A nanobody against an Lrp/AsnC family regulator from a Paracoccaceae bacterium

Our starting design is a nanobody of 122 residues that sits across a helix and the neighbouring loops of an Lrp/AsnC family transcriptional regulator from a Paracoccaceae bacterium. All the structures and binding effects we will discuss are computed, not measured, and they may be mistaken.

The target sequence, possibly one domain of the protein: MDRIDLVDRMILMELQKNSNQPLDQIAEAVGKSKTPVWLRMKRLAEKGIIKKFTVDVDFEKIGFEACFFVFIKTSEHEAGWQKQFLKAIRGRPEVLEAHRLAGDFDYILKVRVENAKAYDKFYQELIRQVKIYNVTALISMEEIKSTNELNLTSVADLEKSQEDE

The starting nanobody: QVQLQESGGGLVQAGGSLRLSCAVSGSGFSIIILDWYRQAPGKQRELVASLMVTGIPGYADSVKGRFTITRDNAKNTVYLQMNSLKPEDTAVYYCHALLYNVRTERGQYSYWGQGTQVTVSS

Folding the sequences together gives this model.
Amino acid sequence: MDRIDLVDRMILMELQKNSNQPLDQIAEAVGKSKTPVWLRMKRLAEKGIIKKFTVDVDFEKIGFEACFFVFIKTSEHEAGWQKQFLKAIRGRPEVLEAHRLAGDFDYILKVRVENAKAYDKFYQELIRQVKIYNVTALISMEEIKSTNELNLTSVADLEKSQEDE
Amino acid sequence: QVQLQESGGGLVQAGGSLRLSCAVSGSGFSIIILDWYRQAPGKQRELVASLMVTGIPGYADSVKGRFTITRDNAKNTVYLQMNSLKPEDTAVYYCHALLYNVRTERGQYSYWGQGTQVTVSS
Repeated sequence: MDRIDLVDRMILMELQKNSNQPLDQIAEAVGKSKTPVWLRMKRLAEKGIIKKFTVDVDFEKIGFEACFFVFIKTSEHEAGWQKQFLKAIRGRPEVLEAHRLAGDFDYILKVRVENAKAYDKFYQELIRQVKIYNVTALISMEEIKSTNELNLTSVADLEKSQEDE
Repeated sequence: QVQLQESGGGLVQAGGSLRLSCAVSGSGFSIIILDWYRQAPGKQRELVASLMVTGIPGYADSVKGRFTITRDNAKNTVYLQMNSLKPEDTAVYYCHALLYNVRTERGQYSYWGQGTQVTVSS
């Protein structure tokens, strides 16, 4: 059973804030003793809910000054094209995110490069690997917010409402 | 490819101490958790101690206060310091790693060491 409860969600939220905090601090924050908290953390990692531990890098400070959001609309409906497209973008380290969309566009890419010239080089190399008909590339002028911290208690809000009744 | 090499097992008198080591080598992964498990004859393998890569340790109730898990990042080695040993601690001790494959999108996998025997005489 891969279900998680409110305590698991509270643990995950503490780890999102600071994964380097001591166990007793996490336990205090979630209102539990240390043993059940570390057992829950181990279970969450073993189930793959905690995916990995990594660092958040300020890309601009090390010379990656440009971020592009690339919207792609394709007229290709063949699975062969899709396989080529996915292979091409998965092999490009410049592409930090790629999503297939429902709506007027079929895909969005988040691309991080040094500057607009580097973006053009990336784009030219991409279109040599796969045909792309409609591309709208938007440069991010300012990163206003970027976070991996999500309020994981949205289901708990429903549960709290039921309890208050 | 990852490899786990355990060492430090042996025979010890009740009340004594022993330090187990597990050297982690290889590439293409990041560590999520490093664990010690044990298995006594006729019993199921059980978790003894766990260390998240962030430094958070955890212990089974049966060893809490007596055992300490630590990691030497420079040597990429995890240790289990076992103090105040009891005959009930007699088991084969296994190093285990939960790893994330940095080359694929699939994520996690496990590796187990070969085990090292700890025998506590009364």

Residues are numbered sequentially along each chain, without an antibody numbering scheme. The target's helix presents Trp38, Met41, Lys42, Ala45 and Glu46. The binder's Asp35 forms a salt bridge with that lysine, though it also lies near the like charge of Glu46. Binder Tyr37 hydrogen-bonds to the same lysine, while Ile33 and Leu47 lean against it. From CDR2, Ser50, Met52, Val53, Thr54 and Ile56 cover a largely hydrophobic patch made of target Leu23, Trp38, Met41 and Phe53. From CDR3, Leu98, Tyr100 and Gln108 meet the end of the helix and the loop after it.

We compare each mutant with the parent sequence, meaning the best design up to that point.

1. We begin in CDR3 with Y100T, and predicted binding is weaker. In the parent sequence, the binder's Tyr100 lies against target Lys52. An aromatic ring offers a broad surface to the long hydrocarbon stem of a lysine, and threonine is probably too short to do the same. The mutant cannot be placed reliably on the target, so its contacts are unknown. We keep the tyrosine.

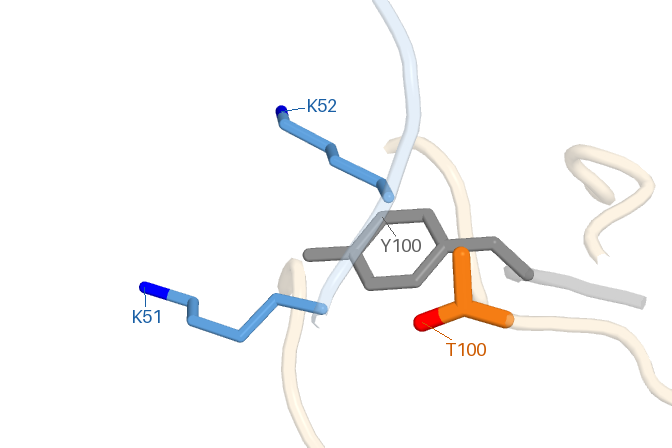
The Y100T replacement beside target Lys51 and Lys52, with the old side chain in gray, the new one in orange and the target's residues in blue. The close-ups each come from a single predicted structure, whose polar contacts are dashed; a bond that most other predictions lack is treated as absent in the text.

2. The pair I56F and Y100P is predicted to diminish binding greatly. Binder Ile56, in CDR2, normally nestles against target Leu23 and Met41, where a phenylalanine ring may be too bulky. Proline at 100 removes the ring that meets target Lys52 and also constrains the CDR3 backbone. With no trustworthy model of this complex, and both replacements made together, we cannot divide the blame. Neither is kept.

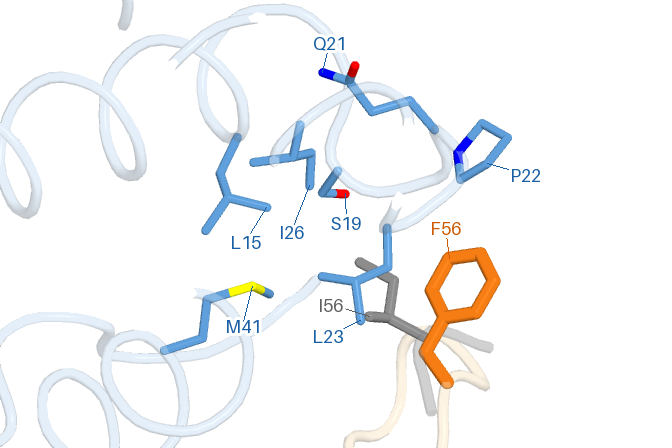
The I56F replacement among target residues including Leu23, Ile26 and Met41.

3. With L98M, the nanobody is predicted to bind more weakly. Leu98 in CDR3 rests on target Ala45 and Glu46 at the end of the helix. Methionine is also hydrophobic, but it is unbranched and more flexible, and it may fit this surface less snugly. That is only an inference, since the mutant's position on the target is uncertain. Leucine stays.

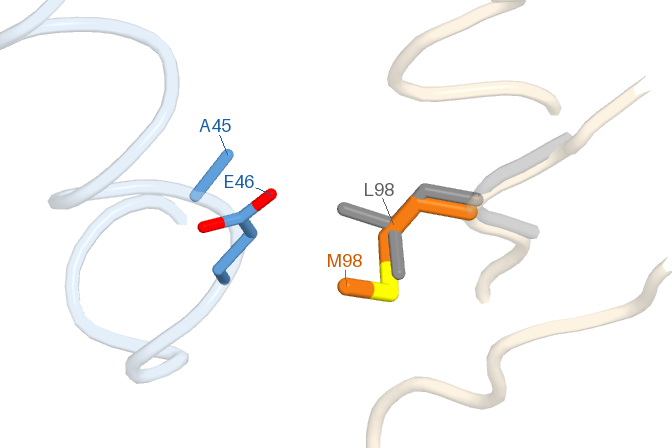
The L98M replacement next to target Ala45 and Glu46.

4. Next comes Y100E, for which predicted binding is weaker. On paper, a glutamate could form a salt bridge with target Lys52, the tyrosine's partner, but no dependable binding arrangement emerges. Taken with the threonine result, this suggests that the ring's surface matters more here than an opposite charge. Tyr100 remains.

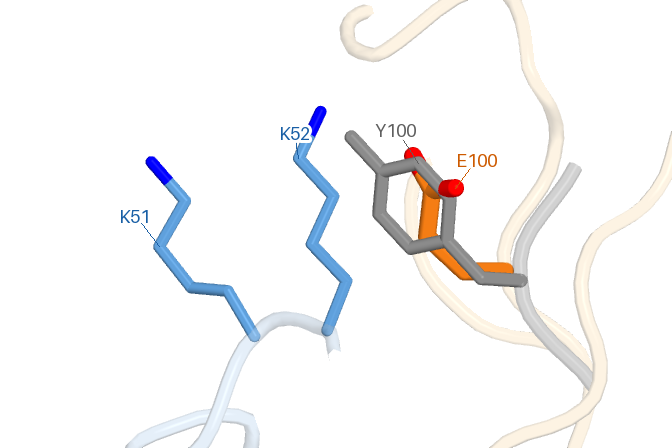
The Y100E replacement near target Lys51 and Lys52.

5. Q108W is predicted to diminish binding sharply. The binder's Gln108, in CDR3, hydrogen-bonds to the backbone of target Ala45, Ile50 and Lys51, where the helix gives way to a loop. A glutamine amide can both donate and accept hydrogen bonds, whereas tryptophan is much larger and can only donate. The model no longer settles on a convincing complex, plausibly because a polar anchor is gone. We retain the glutamine.

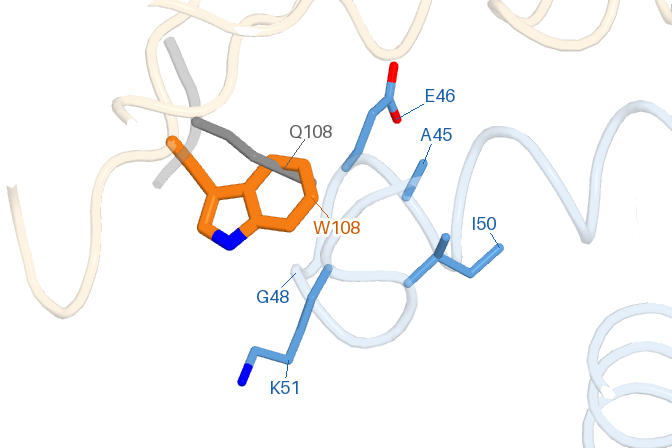
The Q108W replacement with target Ala45, Glu46, Gly48, Ile50 and Lys51.

6. In CDR2, P57T is predicted to boost binding. The binder's proline only grazes target Leu23, and the threonine brushes both Leu23 and Trp38. Such faint contacts do not explain the gain. Removing proline may let the loop settle more comfortably, but that is conjecture. This mutant becomes the parent sequence.

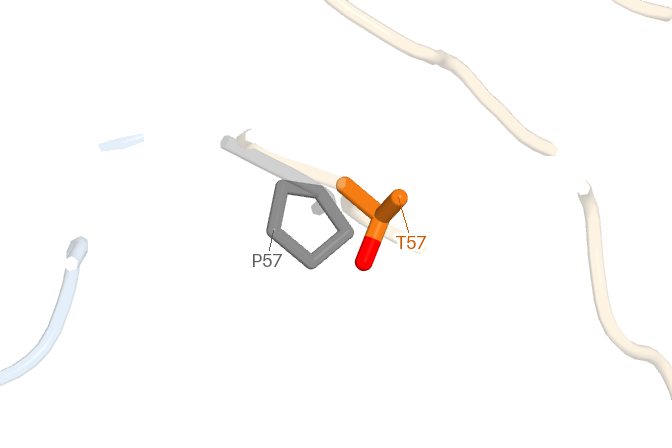
The P57T replacement, with no target residue close enough to be drawn.

7. Y59N leaves predicted binding about the same. Tyrosine and asparagine at this CDR2 position both make only glancing contact with target Trp38. Elsewhere, the hydrogen bond from binder Lys64 to target Thr35 disappears, which suggests that neither this bond nor the ring at 59 is essential. With nothing gained, we stay with Tyr59.

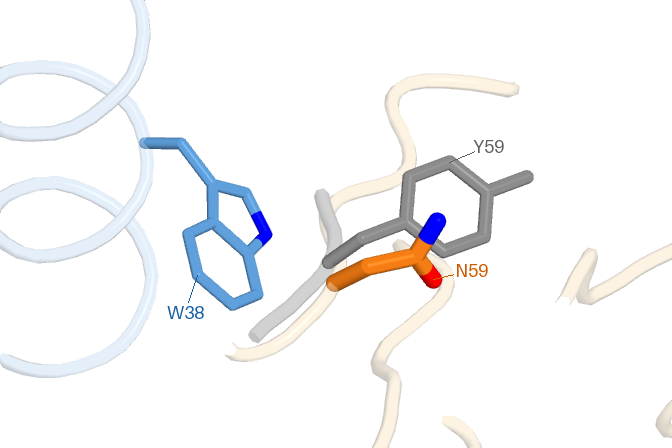
The Y59N replacement beside target Trp38.

8. When S30T and S50V are made together, the nanobody is predicted to bind more tightly. Position 30, in CDR1, has no persistent contact with the target before or after. Position 50, in CDR2, lies against target Trp38 in both designs, and valine offers that ring a nonpolar surface in place of a hydroxyl. Binder Ile32 also regains a contact with target Phe53 that it had at the start, while binder Arg106 comes near the like charge of target Lys52. Valine is the easier explanation, but neither replacement is tested alone. Both enter the parent sequence.

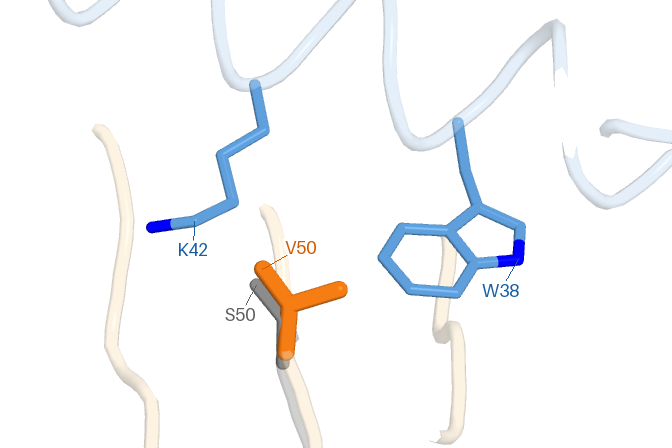
The S50V replacement with target Trp38 and Lys42.

9. For G58K, predicted binding is much weaker. Gly58 in CDR2 just skims target Trp38, and the lysine mutant has no reliable placement to inspect. A light contact need not mean spare room: a long, charged side chain could collide with the tryptophan, or the loop may need glycine's backbone freedom. Glycine is kept.

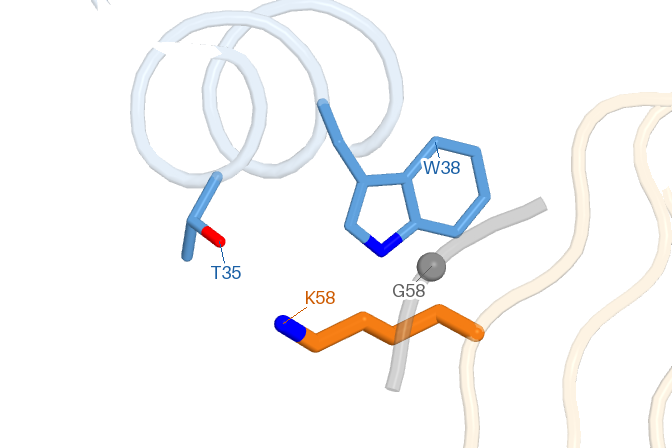
The G58K replacement near target Thr35 and Trp38.

10. The mutant I56L is predicted to bind more weakly. Leucine reaches the same target residues as isoleucine, Leu23 and Met41, so the contacts alone do not account for the loss. The two side chains differ in where they branch, and this spot may be sensitive to shape, which would also fit the earlier mutant containing phenylalanine. Ile56 stays.

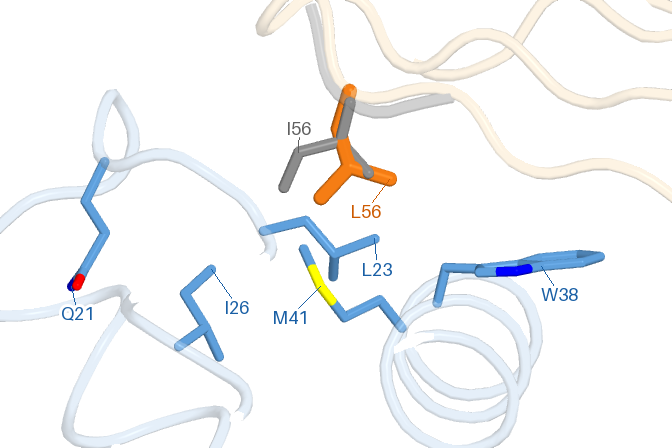
The I56L replacement among target Gln21, Leu23, Ile26, Trp38 and Met41.

11. Turning to CDR1, I33D is predicted to diminish binding. The binder's isoleucine lies against target Lys42 and Ala45. Aspartate still touches the lysine and forms a salt bridge with it, but loses the alanine. Binder Tyr37 switches its hydrogen bond from Lys42 to Glu46, and binder Asp35 is no longer close to that glutamate. Why would a new salt bridge not pay? Lys42 already has an acidic partner in Asp35, and stripping water from another charge while giving up nonpolar contact probably costs more than it returns. We keep Ile33.

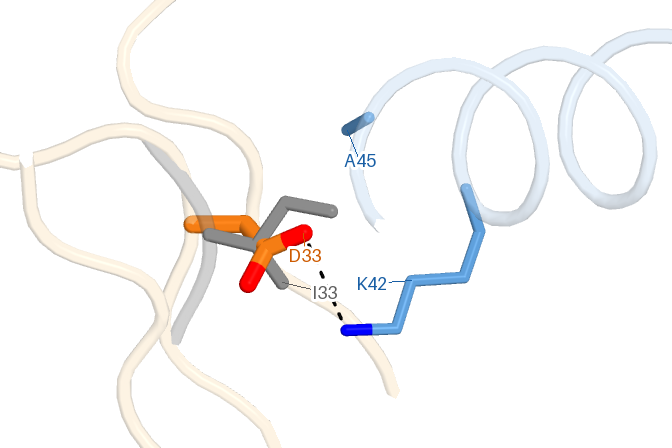
The I33D replacement next to target Lys42 and Ala45.

12. With M52F, predicted binding is stronger. In the current parent sequence, Met52 of CDR2 rests on target Met41. Phenylalanine holds that contact and extends to Lys42. A broad, rigid ring suits both a methionine and the stem of a lysine, so it probably covers this face of the helix more fully. Phe52 is carried forward into the parent sequence.

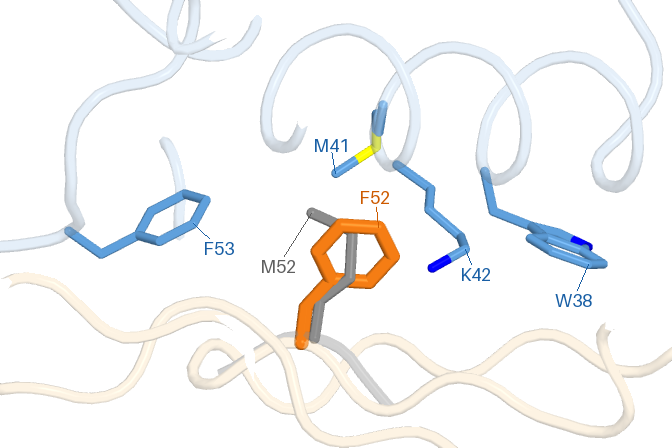
The M52F replacement with target Trp38, Met41, Lys42 and Phe53.

13. Combining F52I with G58S gives a mutant predicted to bind far more weakly. Isoleucine removes the ring that spans target Met41 and Lys42, and serine adds a side chain where glycine passes close to target Trp38. Either could be responsible, and the modelled complex is too uncertain to tell us more. Both replacements are dropped.

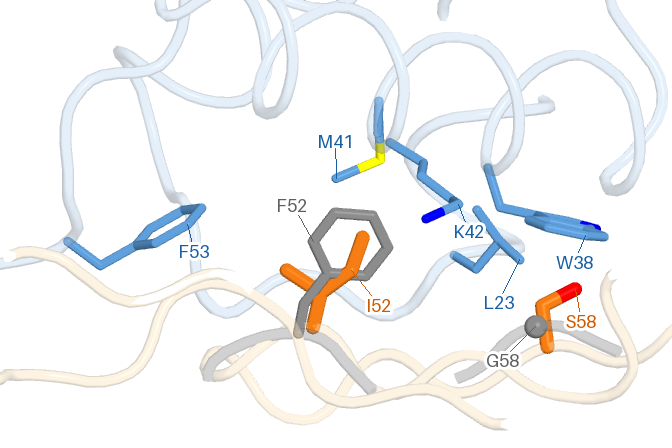
The F52I and G58S replacements among target Leu23, Trp38, Met41, Lys42 and Phe53.

14. R103Y makes no appreciable difference to predicted binding. Neither arginine nor tyrosine at this CDR3 position holds a lasting contact with the target, consistent with a side chain facing solvent. The parent sequence is unchanged.

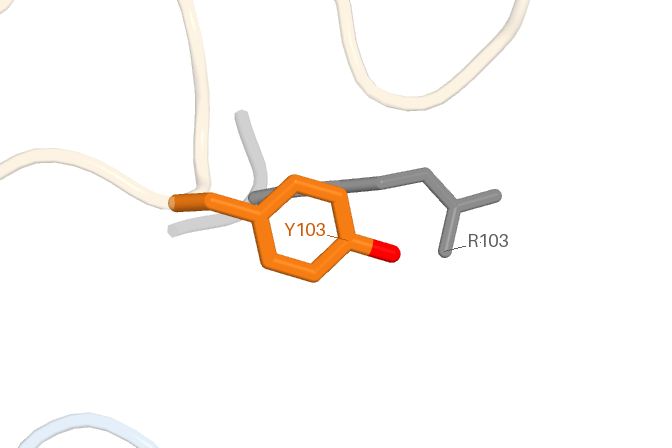
The R103Y replacement, with no target residue near enough to appear.

15. With V53E and R103Y together, predicted binding is essentially unchanged. In CDR2, the binder's Glu53 lies against target Phe53 as the valine did, presumably through its hydrocarbon portion, and binder Phe52 now reaches that ring too. This time Tyr103 meets target Arg90 and Gly91, and binder Glu105 also touches Arg90. The added contacts bring no net predicted gain, though opposing effects could be cancelling. We adopt neither replacement.

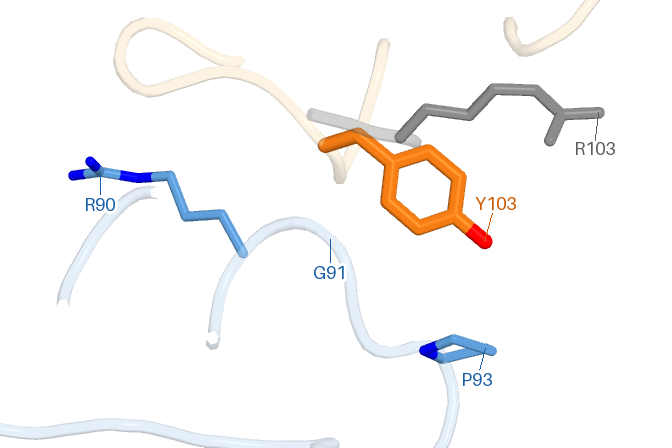
The R103Y replacement near target Arg90, Gly91 and Pro93, with the old binder laid onto the new pose.

The best design overall is therefore mutant 12, which carries S30T, S50V, M52F and P57T. It is predicted to bind much more tightly than the starting nanobody, and its interface is modelled with confidence.

Its sequence: QVQLQESGGGLVQAGGSLRLSCAVSGSGFTIIILDWYRQAPGKQRELVAVLFVTGITGYADSVKGRFTITRDNAKNTVYLQMNSLKPEDTAVYYCHALLYNVRTERGQYSYWGQGTQVTVSS

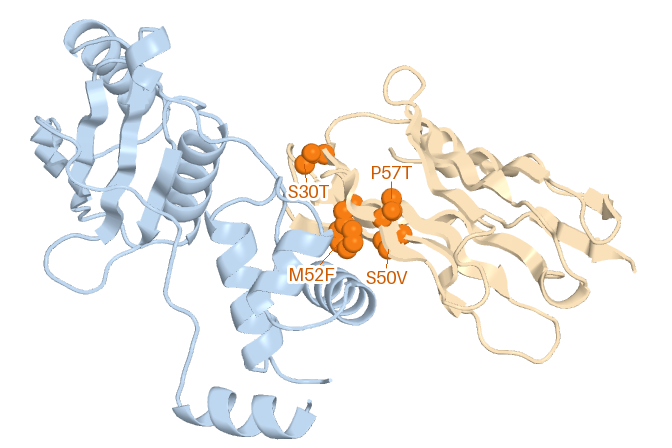
The whole final complex, with the target in pale blue, the binder in pale orange and the side chains that differ from the start as orange spheres.

So what does this target want? The predictions favor closely fitted nonpolar cover over its Leu23, Trp38, Met41 and the stem of Lys42. On the binder, that means phenylalanine at 52, isoleucine at 33 and 56, and probably valine at 50, whose benefit is seen only alongside Thr30. Next to these, they favor threonine over proline at 57, and glycine at 58. Binder Asp35 and Tyr37 supply the polar partners for target Lys42, though neither is varied here. In CDR3, the predictions favor leucine at 98 against target Ala45 and Glu46, tyrosine at 100 against Lys52, and glutamine at 108 to hydrogen-bond with the target's backbone. Binder positions 59 and 103 appear more forgiving.

The predictions argue against trading the side chains at 33 or 100 for acids just because a lysine is nearby, and against introducing bulk at 58 or 108. Even conservative replacements at 56 and 98 are predicted to weaken binding, so at these positions the shape of a side chain appears to matter along with its hydrophobicity.